Changing an antibody Fv against a ToxB-like fungal protein

How do you cover a surface that mixes arginines and aspartates with exposed strand backbone and little nonpolar area? A binder has to displace water from those polar groups and offer them partners in return. That is the problem at this site on the ToxB-like N-terminal ascomycota domain-containing protein from the Colletotrichum gloeosporioides species complex.

Target sequence: MRATLLVILTTCFAGVTIAQQTACQIELLNINQEVVDSVCIPCDSTRAMRDATAPHGAVNYQVHVDSNCGVGLDRGNLVNGATFRSAGPCTP

Starting Fv: VH: EVKLEESGAELVRPGASVTLSCAASGYTFTKSTLHWVKQPPVGGLEWIGTLDPLKGRPAYNQNFKGRATLTADKSSSTAYMELRSLTSEDSAVYYCTRDVLKDDDGDSYFYIDYWGQGTSVTVSS VL: DIQMTQSPSSLSASLGGKVTITCQSSQDIDNYVGWYQHKPGKGPRLLIHYASNLQPDIPSRFSGSGSGRDYSFSISNLEPEDTATYYCLQSLSSPYTFGAGTKLELK

Predicted starting complex, target first:
């Protein structure tokens, strides 16, 4: 039983929500604020994301997502003015 | 020269725990992640999990969650895997591996490029 | 989880010949696939990363190709040292998953 789907829909005014493990839609943006990759990543997992628009060749990132849609890199740093943005919960 | 020196063979009883070590040298330990991979006597390779040694943040294969714990000691450049509640199905060779980020000719890539020699674990009653 | 279906499971081939091994993923993996050679008593050796990029010390008779869900690995001008088990590995997302392996023997 997936309490996230049912409980969230039925209890939004009561303020009582019990969420199962969720996934988060993560967007990778370049320096021009364009979304260059967008992926639904389950919590506590890793996923490759790619900026093919980078000026000196494509950049691959190994991305980790926590339960609060917090995004981190398993190694390296964001380069070329790139940023991550959480676009909220999603279904993988 | 990159080296991943894994701990020696283990003979253990069912229900026990084992901790395997992987001592890294020849590169900056915190600049790469480490993975652990299982090779049973029959069958192929199975990924156990990964660990970012700088942040100590693991990700696990669901088949090993609750039984495996990945850690690292930055001061000794050594990664560890504890595997608990052993059964005969855990008898296998266990590899530690390095996952690198390489920049070359414009593109950057990450991949598992180096494997330790493996540690044999035998679980027998 | 992404499944990697590797074929064939075993091969016999003649010196100087050519073999091709395939991996099909259960979903698009955007070339996040590596090919590994594994000989008994040693850790696997990386031959090719990102579907087609040959590692620096690997002879050019090894090659890889593919996209989407379908990937191929070939060895030409087979030598006795090529006797080994070969694996594909997807590294797009955790859990990382291997193909079942292909055992290659030279006659």
């Amino acid at each position: 039983m997936r309490a996230t789907l049912l409980v969230i829909l039925t209890t939004c005014f009561a303020g009582v929500t019990i969420a199962q493990q969720t996934a988060c839609q993560i967007e990778l943006l370049n320096i021009n604020q364009e979304v260059v990759d967008s992926v639904c990543i389950p919590c506590d997992s890793t996923r490759a994301m790619r900026d093919a628009t980078a000026p000196h060749g494509a950049v691959n990132y190994q991305v980790h997502v926590d339960s609060n849609c917090g995004v981190g890199l398993d190694r390296g740093n964001l380069v070329n003015g790139a940023t991550f943005r959480s676009a909220g919960p999603c279904t993988p | 020269e990159v080296k991943l020196e894994e701990s020696g063979a283990e003979l253990v009883r069912p229900g026990a725990s084992v901790t395997l070590s992987c001592a890294a040298s020849g590169y900056t330990f915190t600049k790469s992640t480490l993975h652990w991979v299982k090779q049973p006597p029959v069958g192929g390779l199975e990924w156990i999990g990964t660990l970012d040694p700088l942040k100590g943040r693991p990700a696990y294969n669901q088949n090993f969650k609750g039984r495996a714990t990945l850690t690292a000691d930055k001061s000794s450049s050594t990664a560890y895997m504890e595997l608990r509640s052993l059964t005969s199905e855990d008898s296998a060779v266990y590899y530690c591996t390095r996952d690198v980020l390489k920049d070359d000719d414009g593109d950057s890539y990450f991949y598992i490029d180096y494997w330790g020699q493996g540690t044999s674990v035998t679980v027998s009653s | 989880d992404i499944q990697m279906t590797q074929s064939p499971s075993s091969l016999s081939a003649s010196l100087g010949g050519k073999v091709t091994i395939t991996c099909q993923s259960s979903q698009d993996i955007d070339n996040y696939v590596g090919w590994y050679q594994h000989k008994p008593g040693k850790g696997p050796r990386l031959l090719i990363h990102y579907a087609s990029n040959l590692q620096p010390d690997i002879p050019s008779r090894f090659s890889g190709s593919g996209s989407g869900r379908d990937y191929s690995f070939s060895i030409s001008n087979l030598e006795p040292e090529d006797t080994a088990t070969y694996y594909c590995l997807q590294s797009l997302s955790s859990p990382y998953t291997f193909g079942a392996g292909t055992k290659l023997e030279l006659k």

All structures and binding verdicts here come from computation, and none from experiment. H: and L: mark the antibody's heavy and light chains, each numbered sequentially, and unprefixed residues belong to the target. Each variant is compared with the parent, meaning the best design so far.

1. Leucine in place of H:Asp107, in CDR-H3, gives a much poorer predicted binder. The aspartate rests against Ala58 and hydrogen-bonds to its backbone. Leucine's side chain cannot make that bond, which may be why the variant has no reliable pose.

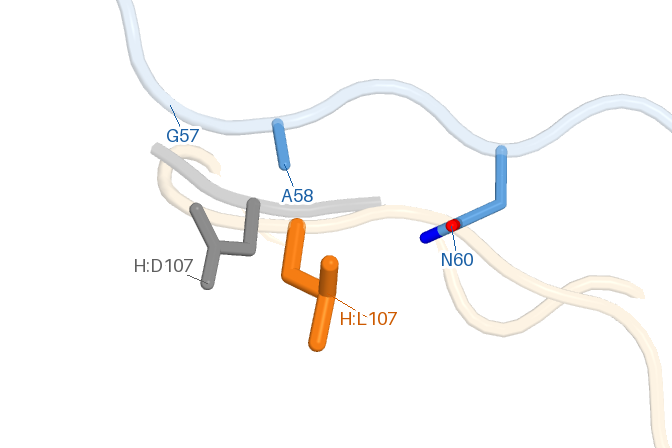
Leucine in place of H:Asp107 near Gly57, Ala58 and Asn60, with the old side chain gray, the new one orange and target residues blue. Dashes in these pictures mark polar contacts in a single prediction; some don't hold up in repeat predictions, and the text doesn't count them.

2. With asparagine in place of H:Asp99 (CDR-H3), threonine in place of L:Ser93 and proline in place of L:Ser94 (both CDR-L3), the Fv is a far poorer predicted binder. In the parent, H:Asp99 forms a salt bridge with Arg75, L:Ser93 lies against Arg47, and L:Ser94 pairs backbone to backbone with Thr46. No dependable pose emerges. Asparagine removes a charge and proline a backbone NH, but the blame cannot be divided.

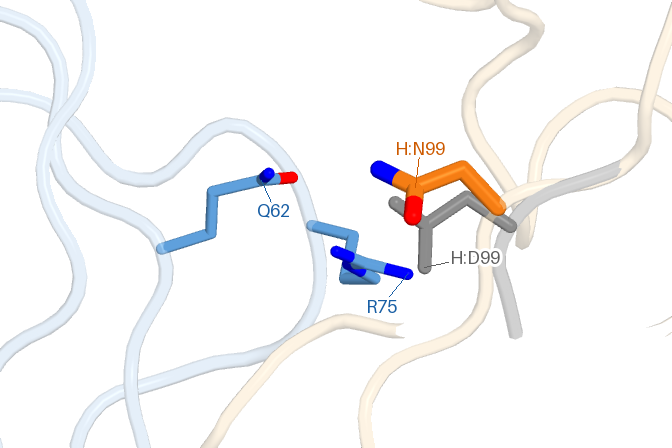
Asparagine in place of H:Asp99, laid onto the parent's pose near Gln62 and Arg75.

3. Glutamate in place of L:Asp30, in CDR-L1, makes a better predicted binder. The aspartate has no consistent target contact, whereas glutamate forms a salt bridge with Arg47. The extra methylene apparently brings the same charge within reach. This variant becomes the parent.

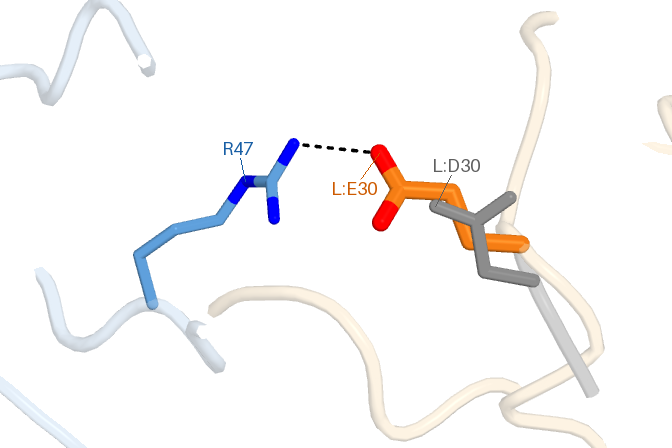
Glutamate in place of L:Asp30, beside Arg47.

4. Histidine in place of H:Tyr109, in CDR-H3, yields a poorer predicted binder. Either ring only grazes Arg50 and Asn60, so direct contacts explain little. Nearby H:Asp107 stops packing against Ala58, suggesting that the tyrosine helps shape the loop.

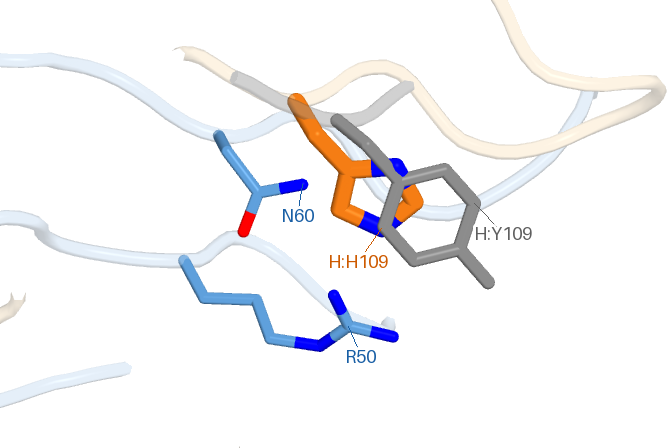
Histidine in place of H:Tyr109, near Arg50 and Asn60.

5. A much poorer predicted binder results from lysine in place of H:Phe110, in CDR-H3. The phenyl ring nestles against Asn60, Tyr61, Gln62 and Arg75. Lysine gives up that broad face and would put a positive charge near an arginine, plausibly explaining why the model finds no convincing pose.

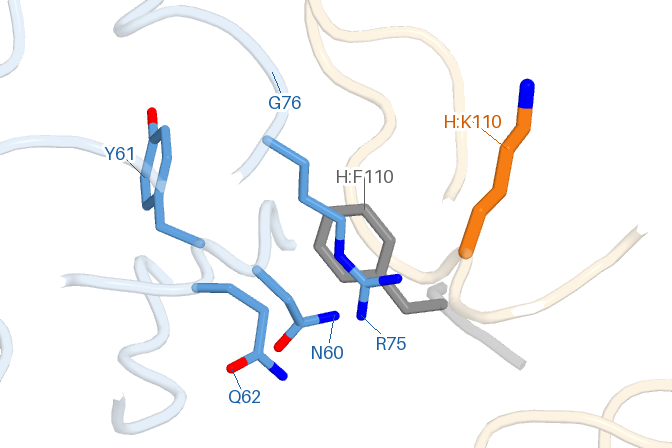
Lysine in place of H:Phe110, with Asn60, Tyr61, Gln62, Arg75 and Gly76.

6. Glutamine in place of H:Leu101, in CDR-H3, leaves predicted binding essentially unchanged. Both side chains merely brush Arg75. Elsewhere, H:Val100 gains a backbone hydrogen bond to Arg75, H:Ser108 rearranges its bonding to Asn60, and H:Arg57 loses its salt bridge with Asp74. These shifts may cancel, and the parent stays.

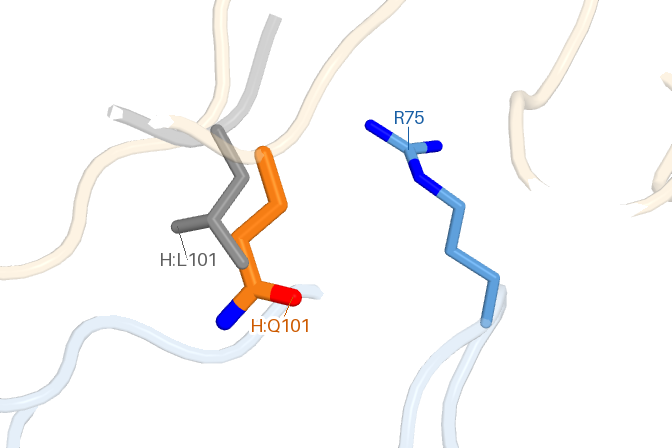
Glutamine in place of H:Leu101, near Arg75.

7. With asparagine in place of L:Leu92, in CDR-L3, the design is a far poorer predicted binder. Leucine leans on Arg47 while its backbone pairs with Ala48, and the variant cannot be placed with confidence. A short amide is probably a poor cover for the hydrocarbon stem of arginine.

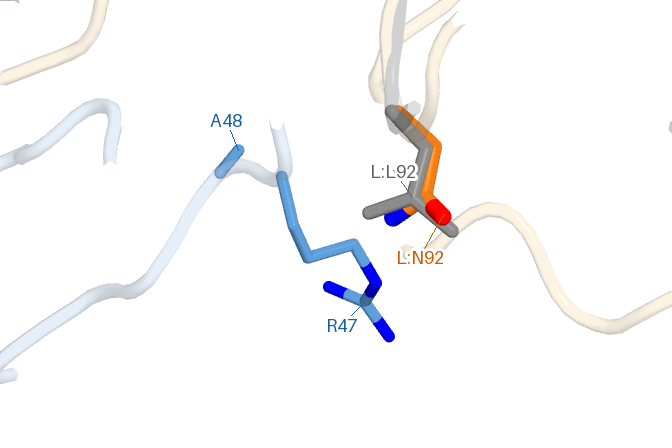
Asparagine in place of L:Leu92, laid onto the parent's pose beside Arg47 and Ala48.

8. Tyrosine in place of L:Leu92 produces a much poorer predicted binder. It keeps both the Arg47 packing and the Ala48 backbone pairing, and even adds a hydrogen bond to Arg47. However, L:Glu30 loses its salt bridge to that arginine, so the bulky ring seems to gain its bond at a neighbor's expense.

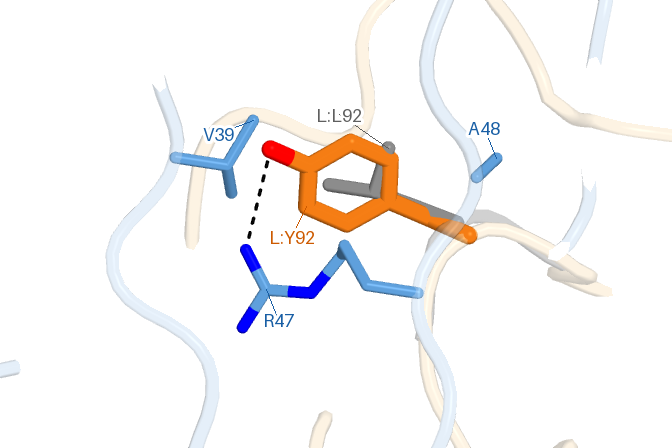
Tyrosine in place of L:Leu92, with Val39, Arg47 and Ala48.

9. Phenylalanine in place of L:Glu30 makes the Fv a far poorer predicted binder. A neutral ring cannot form the Arg47 salt bridge, and no trustworthy pose is found. The starting aspartate lacked that bridge too, so aromatic bulk or the missing negative charge probably adds to the damage.

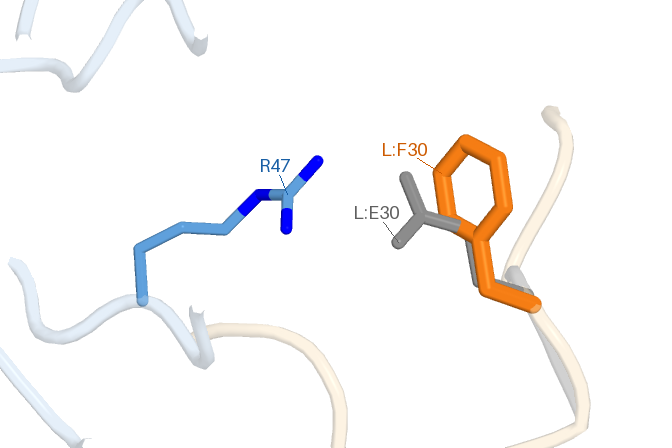
Phenylalanine in place of L:Glu30, laid onto the parent's pose near Arg47.

10. Tryptophan in place of H:Leu101 gives a better predicted binder. Where leucine hardly reaches Arg75, tryptophan lies against Arg75 and Gly76 and hydrogen-bonds to the Asn60 backbone. H:Ser108 gains contact with Val59 and H:Phe110 with Ala48, although some hydrogen bonds go, including that from H:Lys55 to Leu73. Since glutamine made no difference, the indole's size seems to matter beyond its ability to donate a bond. This is the new parent.

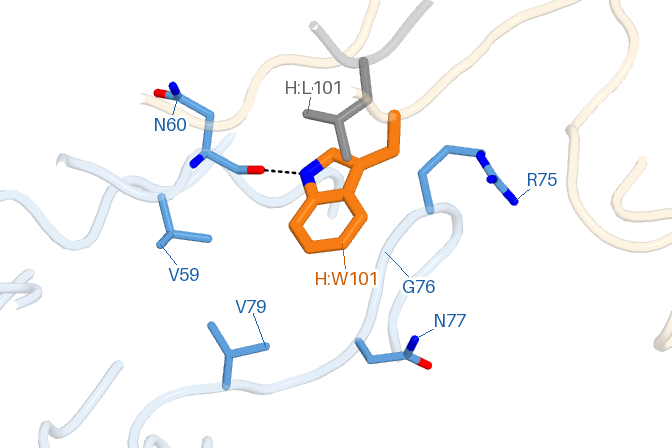
Tryptophan in place of H:Leu101, among Val59, Asn60, Arg75, Gly76, Asn77 and Val79.

11. Together, serine in place of H:Asp52 (CDR-H2), glutamate in place of H:Asp107 and isoleucine in place of L:Leu92 make a better predicted binder. H:Asp52 has no stable contact in the parent and began close to the like-charged Asp74, whereas serine touches Asp74 and hydrogen-bonds to its backbone. H:Glu107 trades the Ala58 hydrogen bond for a salt bridge with Arg50 and rests along Gly57 and Ala58. Isoleucine preserves leucine's contacts. In addition, H:Lys55 meets Asp74, H:Asp99 bonds to Gln62 and H:Trp101 reaches Tyr61. Better charge matching is a reasonable explanation, though no single change can claim the credit. All three carry forward.

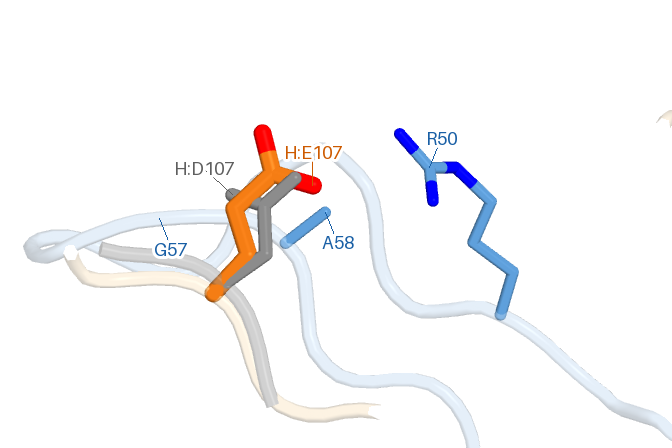
Glutamate in place of H:Asp107, with Arg50, Gly57 and Ala58.

12. Arginine in place of H:Thr30, in CDR-H1, turns out a much poorer predicted binder. Threonine only skims Arg75, and arginine finds no lasting partner. H:Ser52 loses its hold on Asp74 and H:Asp99 its bond to Gln62, despite gains elsewhere such as H:Phe110 meeting Arg75. The effect looks indirect, and the contacts do not show its cause.

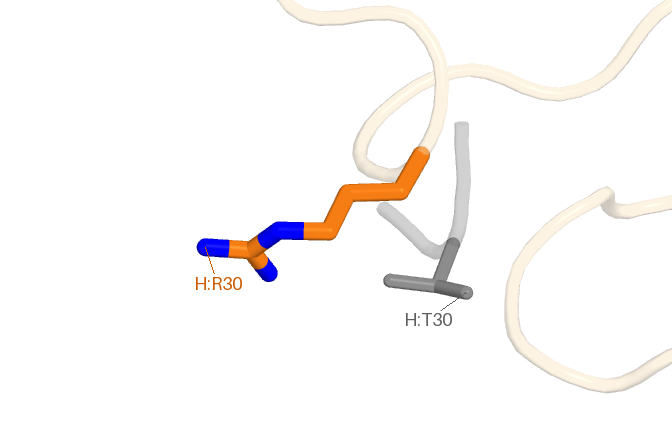
Arginine in place of H:Thr30, with no target residue close enough to draw.

13. Glutamate in place of H:Asp99 leaves the Fv a poorer predicted binder. The Gln62 hydrogen bond survives, but the Arg75 salt bridge does not. Arg75 exchanges H:Thr33 and H:Val100 for H:Lys31 and H:Trp101, and the tryptophan loses its bond to Asn60. Aspartate appears to be the right length already.

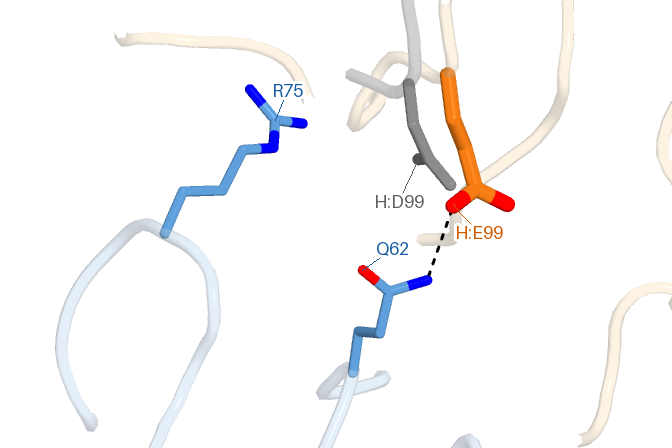
Glutamate in place of H:Asp99, beside Gln62 and Arg75.

14. A far poorer predicted binder comes from serine in place of H:Phe110. Serine hydrogen-bonds to Arg75 but gives up the ring's packing against Ala48, Asn60, Tyr61 and Gln62. Neighbors shift too, with H:Trp101 leaving Tyr61 and H:Tyr109 settling on Asn60. As with lysine, a polar group seems unable to replace the ring's coverage.

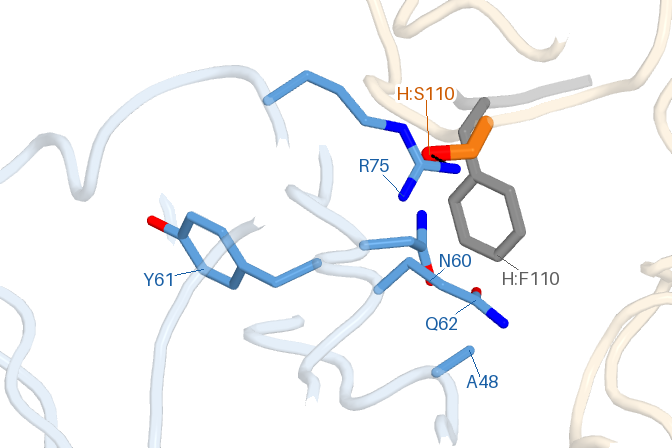
Serine in place of H:Phe110, with Ala48, Asn60, Tyr61, Gln62 and Arg75.

15. Combining arginine in place of H:Asp99, leucine in place of L:Glu30 and asparagine in place of L:Ser94 gives a much poorer predicted binder. The changes remove the acids paired with Arg75 and Arg47, put a positive charge near Arg75, and alter the residue bonded to Thr46. No credible pose remains, and any of them could be responsible.

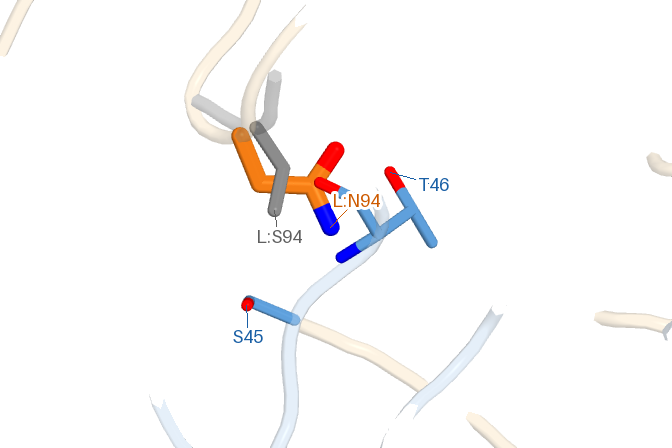
Asparagine in place of L:Ser94, laid onto the parent's pose near Ser45 and Thr46.

16. With lysine in place of H:Arg57 (CDR-H2), leucine in place of L:Ile92 and aspartate in place of L:Ser93, the design is a far poorer predicted binder. Lysine stays against His64 but moves the salt bridge from Asp74 to Asp66. Leucine keeps isoleucine's contacts, and aspartate bridges to Arg47, which serine scarcely touches. Meanwhile Arg75 loses H:Thr33 and H:Val100. Disturbance around Asp74 and Arg75 may outweigh the new bridge, but the changes cannot be separated.

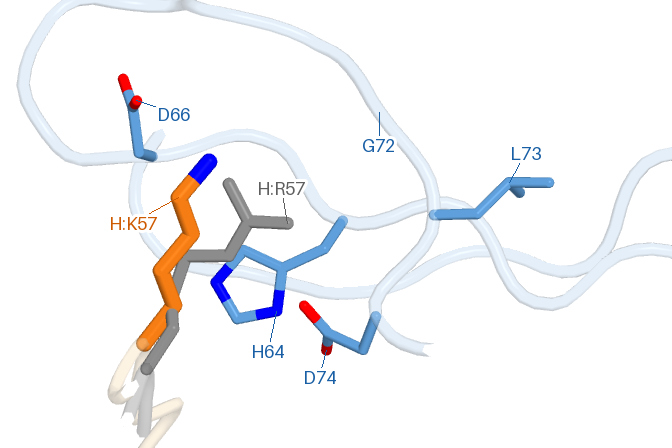
Lysine in place of H:Arg57, with His64, Asp66, Gly72, Leu73 and Asp74.

The best design overall is variant 11, a far better predicted binder than the start, with a confidently modelled interface. It carries H:Ser52, H:Trp101, H:Glu107, L:Glu30 and L:Ile92.

Final Fv: VH: EVKLEESGAELVRPGASVTLSCAASGYTFTKSTLHWVKQPPVGGLEWIGTLSPLKGRPAYNQNFKGRATLTADKSSSTAYMELRSLTSEDSAVYYCTRDVWKDDDGESYFYIDYWGQGTSVTVSS VL: DIQMTQSPSSLSASLGGKVTITCQSSQDIENYVGWYQHKPGKGPRLLIHYASNLQPDIPSRFSGSGSGRDYSFSISNLEPEDTATYYCLQSISSPYTFGAGTKLELK

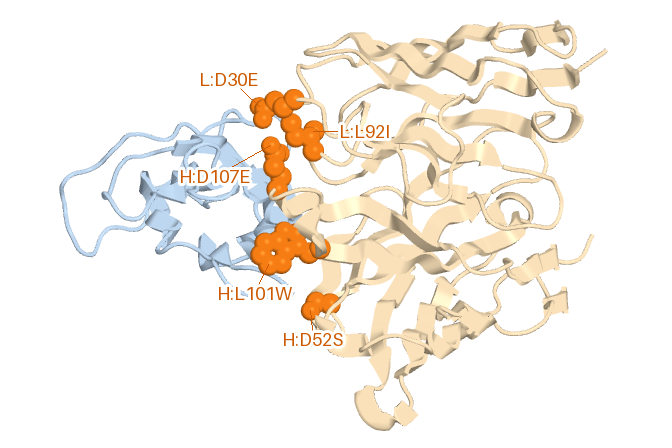
The whole final complex, with the target pale blue, the binder pale orange and side chains that differ from the start as orange spheres.

So what does this target want? The predictions favor acids of suitable reach opposite its arginines: L:Glu30 for Arg47, the shorter H:Asp99 for Arg75, and H:Glu107 for Arg50. Around Asp74 they favor neutral H:Ser52 alongside positive H:Arg57, although these positions and H:Glu107 were only examined in combinations.

They also favor large aromatics over the Val59 to Gln62 strand, namely H:Trp101 and H:Phe110, with H:Tyr109 kept nearby. At L:92, a branched aliphatic side chain suits Arg47. The modelled interface further rests on backbone pairing by L:Ile92 with Ala48, L:Ser94 with Thr46, and H:Ser108 with Ala58 and Asn60.

The predictions argue against swapping the acids for hydrophobic residues, putting lysine or serine at H:110, using asparagine or tyrosine at L:92, and adding arginine at H:30. A new hydrogen bond or salt bridge is worth judging by what it displaces.